# Editing a minibinder against a DUF922 domain-containing protein

The site on this Hymenobacteraceae DUF922 domain-containing protein posed a mixed chemical problem. Its strands offered backbone groups that need well-aligned hydrogen-bond partners, while nearby loops and helices presented greasy side chains among charged ones. A binder has to cover such a surface without stranding polar groups away from water.

Target sequence: MRSCLLVVFGLFLSLRGLGQQRDTLIYSMERKLTWADFKGKPKPADRHNGAQITVTINLQVKKVNFWTGKARYDAVAVAFTDASWVKAAYKEAYTLAHEQLHFDIAHLYAETLELELNSLDRTARQKEQVENRLQQYIKDMTAYQELYDQETSGGNNIARQKEWAAKIKKDVSIINKAL

Starting binder, 73 residues: QKFTIEAVKKGLLPPQAQELIKEFYKEIGVENVEEAEANPEKKAMLERYLELLDEFKDFFPPQGEPPPFMFPF

In silico complex, binder last:
Amino acid sequence: MRSCLLVVFGLFLSLRGLGQQRDTLIYSMERKLTWADFKGKPKPADRHNGAQITVTINLQVKKVNFWTGKARYDAVAVAFTDASWVKAAYKEAYTLAHEQLHFDIAHLYAETLELELNSLDRTARQKEQVENRLQQYIKDMTAYQELYDQETSGGNNIARQKEWAAKIKKDVSIINKAL
Amino acid sequence: QKFTIEAVKKGLLPPQAQELIKEFYKEIGVENVEEAEANPEKKAMLERYLELLDEFKDFFPPQGEPPPFMFPF
Repeated sequence: MRSCLLVVFGLFLSLRGLGQQRDTLIYSMERKLTWADFKGKPKPADRHNGAQITVTINLQVKKVNFWTGKARYDAVAVAFTDASWVKAAYKEAYTLAHEQLHFDIAHLYAETLELELNSLDRTARQKEQVENRLQQYIKDMTAYQELYDQETSGGNNIARQKEWAAKIKKDVSIINKAL
Repeated sequence: QKFTIEAVKKGLLPPQAQELIKEFYKEIGVENVEEAEANPEKKAMLERYLELLDEFKDFFPPQGEPPPFMFPF
């Protein structure tokens, strides 16, 4: 059963977890995914997927200016390596590239959120606005990730996969120059 | 948890707040809380900065909490 065990209560600052530490990987332009990063158990009942990456956007306050009280934010894509998996028959470079693009998309949305949040002067009084923007970016990312899988047929449409890879590479290049 | 000099000394503040305080030490020219306390002006600056960070404490997850929501794709 493919189940989303995540609970969304509209709180962006913390998730009341199960008391477990998670194995995570922060997105890096210098370090691409390898199959060693997919430490989770495959879900045999999932007949549609040979692999799954599990991601989030992690938002933190990076700096608070002493003189003005205004914050700068850091938003990063994070993969949960203990909740990402691959079936043994699918451990190949093409499948890994498909999963890497999922992570690249999360990076694109995280860094775009970061630019937006830091483009305005925000003090502690704007915390609800910041939460609302994070939730909207997560919603939009989720829809975009689903579109990616739909258009590529989960990566099985090679031509569409190439088109998506080129599009995301260009968008990531653009966002990195704006950072 | 109130953000006070005593809390700093006891290591009770969230990790993200601790990192911001370390950067603030560099800004005011001290290496640690004890050096800040030794100079009345720097002590007052640190106390005011801690009050300011306390206004942002909802952005600092409690120690030991996992990362936020997960989305499988």

All the structures and binding effects described here came from computation rather than experiment. Each mutant was made from the running best and compared with it. Target residues are always labelled as such, and all others belong to the binder.

## R48M/L53I/F73Y

R48M/L53I/F73Y left predicted affinity about the same, so the starting design stayed the running best. In helix 4, M48 lay against target F66 as arginine had, and I53 kept leucine's contact with target V64. At the C-terminus, Y73 preserved the backbone pairing with target I53 and the packing among target V55, H102, M141, T142 and Q145. It added a hydrogen bond to target T142, without a net benefit in this combination.

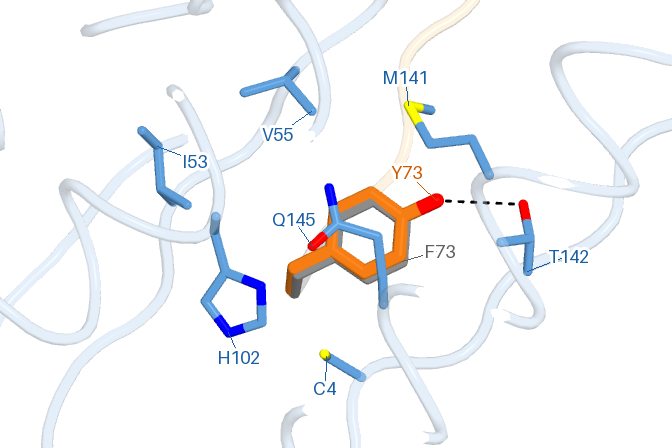
F73Y near target I53, H102, M141 and T142, with the old side chain gray, the new one orange and target residues blue. Throughout, dashed lines are the polar contacts of just the one model drawn; the text follows the consensus of the predictions, so the two can differ.

## L53W

L53W made a far poorer predicted binder and was discarded. Leucine had rested against target V64, whereas the tryptophan mutant could not be placed reliably on the target. Since isoleucine had been tolerated in the previous mutant, the indole was plausibly too bulky for this part of helix 4.

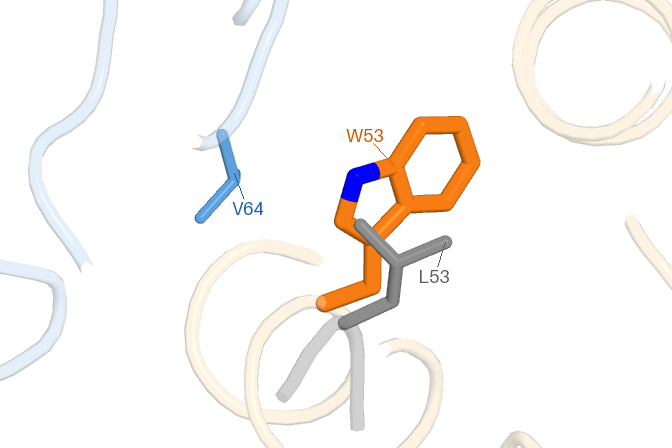
L53W beside target V64.

## Y49L

Predicted affinity decreased with Y49L, which was not kept. This helix 4 tyrosine had hydrogen-bonded to the backbone of target V64 while contacting target V64 and F66. Leucine retained only the contact with target F66, and a new one between F59 and target E131 did not compensate. Tyrosine's reach and hydroxyl probably suited this spot, where a backbone group lay beside hydrophobic side chains.

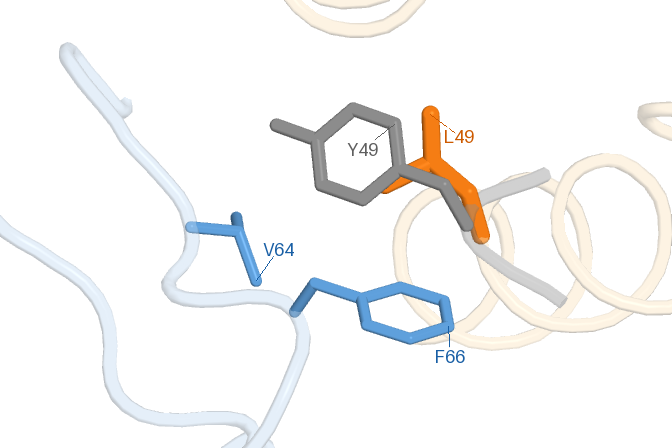
Y49L with target V64 and F66.

## Y49K/D58E/F69M

Y49K/D58E/F69M sharply decreased predicted affinity and was dropped. Previously, Y49 had bonded to the backbone of target V64, loop residue D58 had formed a salt bridge with target K127, and loop residue F69 had made a backbone hydrogen bond to target T56. No dependable bound arrangement emerged for the mutant. Losing Y49 was a reasonable suspect given Y49L, but the three effects could not be separated.

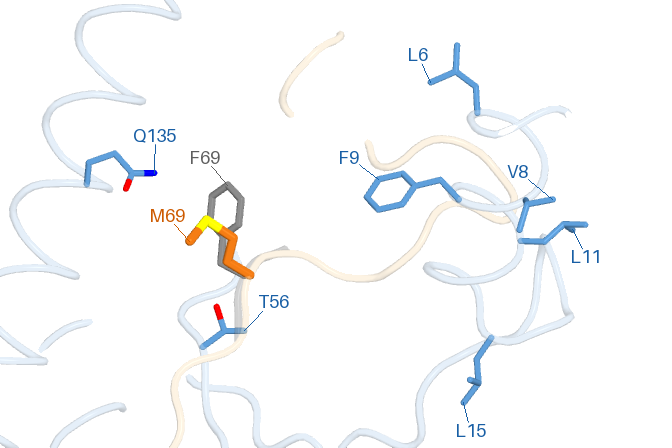
F69M near target F9, L11, T56 and Q135.

## F69Y

F69Y increased predicted affinity and became the running best. Its backbone hydrogen bond to target T56 persisted, while elsewhere E55 gained contact with target A124 and P66 with target R22. A hydroxyl lets an aromatic ring engage polar neighbours, but no new bond appeared at position 69 in this model, so the local contacts did not explain the gain.

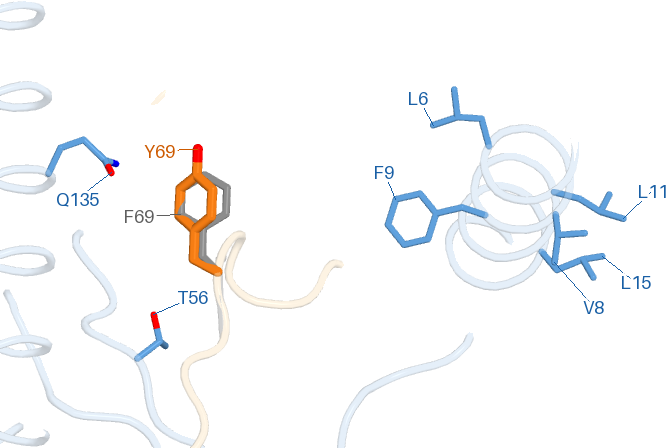
F69Y near target F9, L11, T56 and Q135.

## F71I

With F71I, predicted affinity was essentially unchanged, and the edit was set aside. This strand position still paired with the backbone of target V55 and touched target I138, though no longer target T56. Elsewhere, gains such as a hydrogen bond from Y69 to target Q135 came with losses such as Y49's packing against target V64. Beta-branched isoleucine suits strands, which may explain the tolerance.

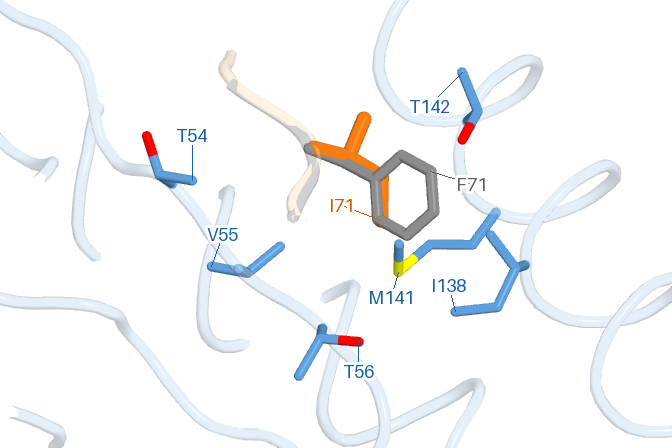
F71I among target V55, T56 and I138.

## R48Q

R48Q gave a poorer predicted binder, so arginine stayed. Glutamine still met target F66, but the binder shifted, losing Y69's backbone bond to target T56 and the contacts of P66 and M70 with target R22. Why a helix 4 edit disturbed that loop was unclear. Methionine had been tolerated here alongside other edits, which argued against a strict need for positive charge.

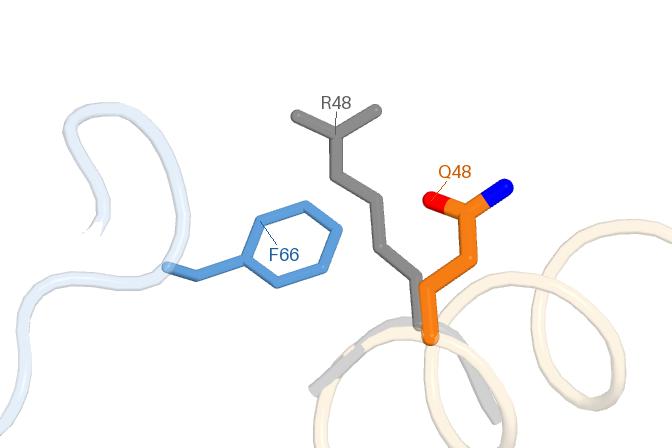
R48Q next to target F66.

## P72A

P72A made little difference to predicted affinity and was not carried forward. Alanine contacted target Q52 as proline had, although neighbouring F71 lost touch with target T56. The proline ring therefore seemed dispensable in this short strand.

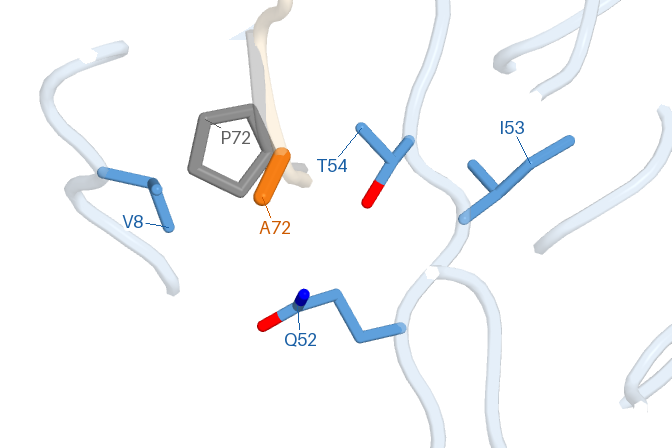
P72A with target Q52, I53 and T54.

## M45L

M45L was a comparable predicted binder, leaving the running best as it was. Both side chains leaned on target F66 from helix 4, suggesting that either hydrophobic shape would serve. Hydrogen bonds appeared from Q16 to the backbone of target K62 and between the backbones of F59 and target V61, without an overall advantage.

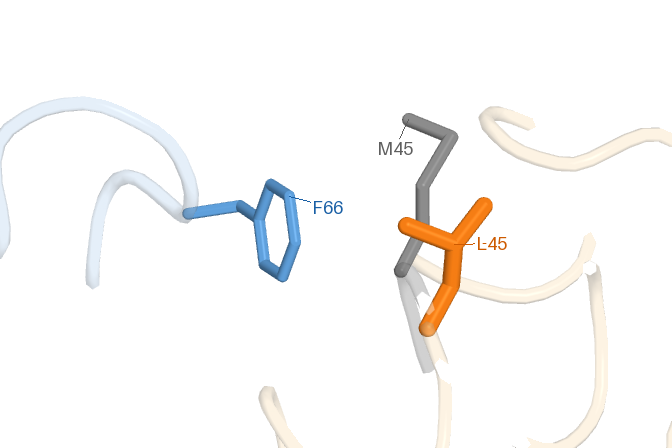
M45L beside target F66.

## Q16R/M70H/F71I

Q16R/M70H/F71I was a better predicted binder, and all three edits joined F69Y in the running best. In helix 2, R16 kept glutamine's hydrogen bond to the backbone of target V61 and added a salt bridge with target D74. In the loop, H70 retained methionine's contact with target F80 but gave up target R22 and T54. I71 preserved the strand pairing with target V55 and the packing against target T56 and I138.

Elsewhere, L20 met target K63, and F59 gained contact with target Q60 and backbone pairing with target V61. The salt bridge was an attractive explanation, since arginine's long, charged side chain can serve both a carbonyl and a carboxylate. However, only F71I had been tried alone, with a neutral result, so no single edit could be credited.

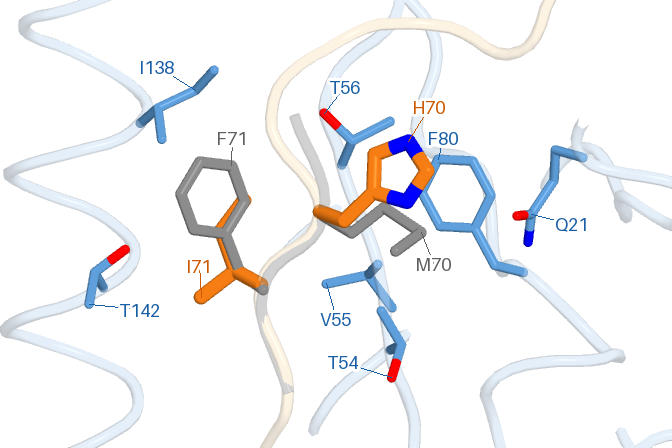
F71I and M70H near target T54, V55, T56, F80 and I138.

## R16A/F24L/F73Y

Predicted affinity decreased for R16A/F24L/F73Y, and none of these edits was kept. Alanine lost arginine's bonds to target V61 and D74, while L24 in helix 2 still touched target F66. The binder settled differently, and Y73 had no consistent partner where phenylalanine had paired with target I53 and nestled among side chains. R48 and P67 also lost contacts. E27 gained a hydrogen bond to target W67, and D58 bridged to target K127 but approached the like-charged target E131.

Tyrosine had fitted at position 73 in the first mutant, so its displacement here may have reflected the combination more than the hydroxyl itself.

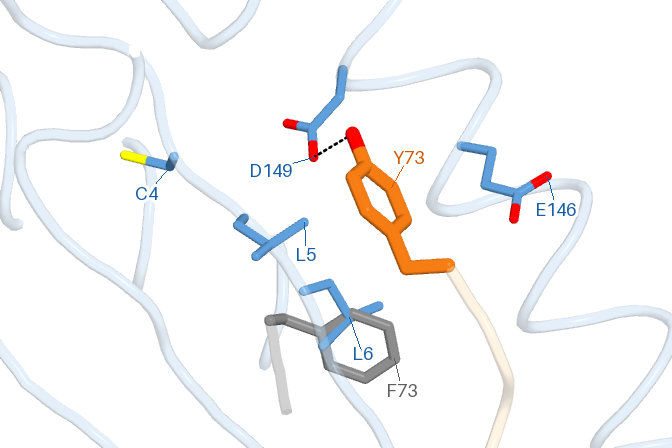
F73Y with the old binder laid onto the new pose, near target C4, L5, L6, E146 and D149.

## F59L

F59L left predicted affinity roughly level, and phenylalanine was retained. In this loop, leucine still reached target V61, Y73 and K127, but lost target L59, Q60 and V130 and the backbone pairing with target V61. Among other changes, R16 exchanged its salt bridge for contacts with target K62, and Y69 reached target L134. Such gains may have offset the smaller footprint.

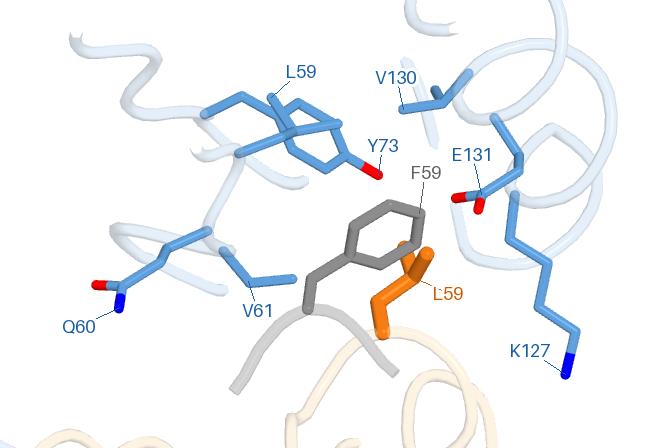
F59L among target L59, Q60, V61, Y73, K127 and V130.

## F60L

F60L increased predicted affinity and was added to the running best. Phenylalanine had lain against target V61, whereas leucine only grazed it. Meanwhile, D58 formed a salt bridge with target K127 and Y69 met target L134, while L20 lost target K63 and E55 lost target A124 and K127. The smaller side chain perhaps let the loop settle more favorably, as its own contact did not account for the improvement.

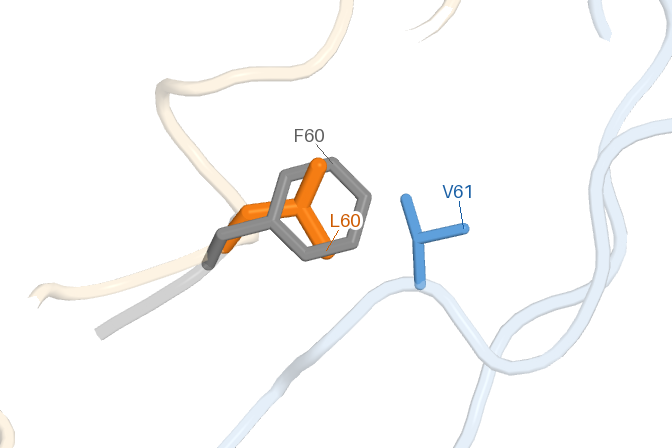
F60L beside target V61.

## F56I

F56I caused a large decrease in predicted affinity and was rejected. From helix 4, the ring had spanned target V61, V64, A71, T123 and A124, of which isoleucine reached only target V61 and A124. D58's salt bridge also disappeared, although E55 and F59 picked up contacts. Isoleucine was probably too short to cover this patch, and its beta branch is also less comfortable in a helix.

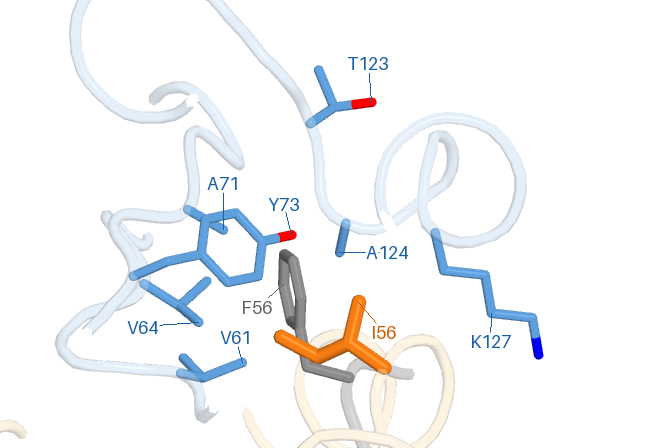
F56I among target V61, V64, A71, T123 and A124.

## Y49P/P61A/G64F

Y49P/P61A/G64F was a much poorer predicted binder and was not adopted. Beforehand, Y49 had engaged target V64 and F66, while in the loop P61 had touched target Q60 and G64 had skimmed target Q21. The mutant's placement was too uncertain to assign contacts. Proline removes tyrosine's ring and hydroxyl and tends to break helices, making it a likely contributor, though the loop edits could also have mattered.

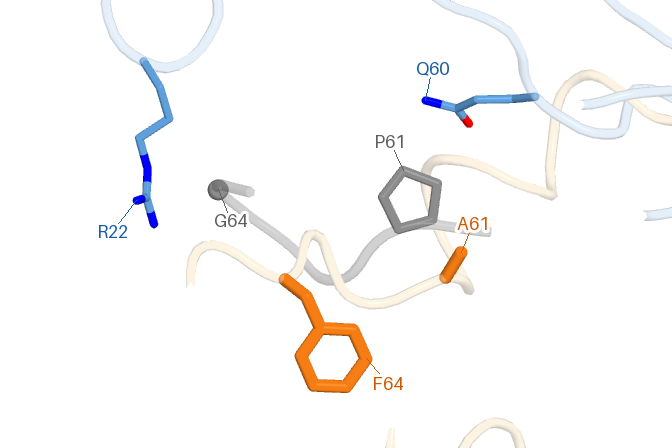
G64F and P61A near target R22 and Q60, with the mutant laid onto the earlier design's pose.

## The final design: Q16R/F60L/F69Y/M70H/F71I

The overall best was the design obtained with F60L, carrying Q16R/F60L/F69Y/M70H/F71I. It was a far better predicted binder than the start, with a confidently modelled interface.

Final sequence: QKFTIEAVKKGLLPPRAQELIKEFYKEIGVENVEEAEANPEKKAMLERYLELLDEFKDFLPPQGEPPPYHIPF

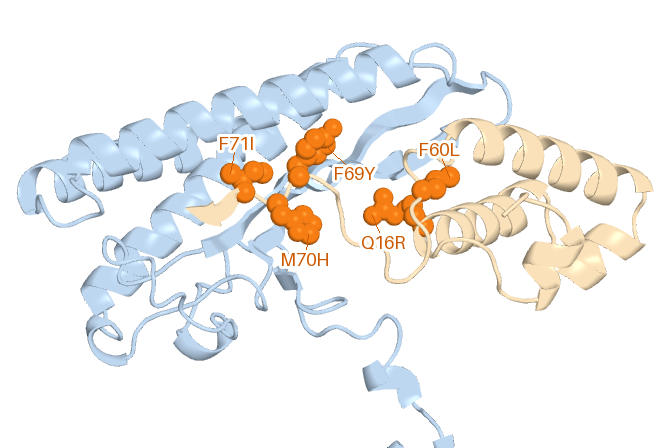
The whole final complex, with the target pale blue, the binder pale orange and side chains that differ from the start as orange spheres.

## What this target wants from a binder

The predictions favored a hydrophobic helix face over target V64 and F66, with the clearest support for two aromatics. Y49 combined packing with a hydrogen bond to the target backbone, and F56 covered a broad patch. Beside them, position 53 suited a medium aliphatic side chain, position 45 accepted methionine or leucine, and position 48 did better with arginine than glutamine.

In the loop, the models preferred leucine at 60 and tyrosine at 69 over phenylalanine. In the final complex, Y69 hydrogen-bonded to target E131 and Q135 while lying against target L134 and I138. The terminal strand paired with target V55 and I53, accepting isoleucine or phenylalanine at 71 and seating F73 among target H102, M141 and T142. R16 and D58 complemented target D74 and K127, although neither salt bridge was tested in isolation.

The predictions argued against shrinking Y49 or F56 to an aliphatic side chain, putting tryptophan at 53, and using the combinations that placed lysine or proline at 49.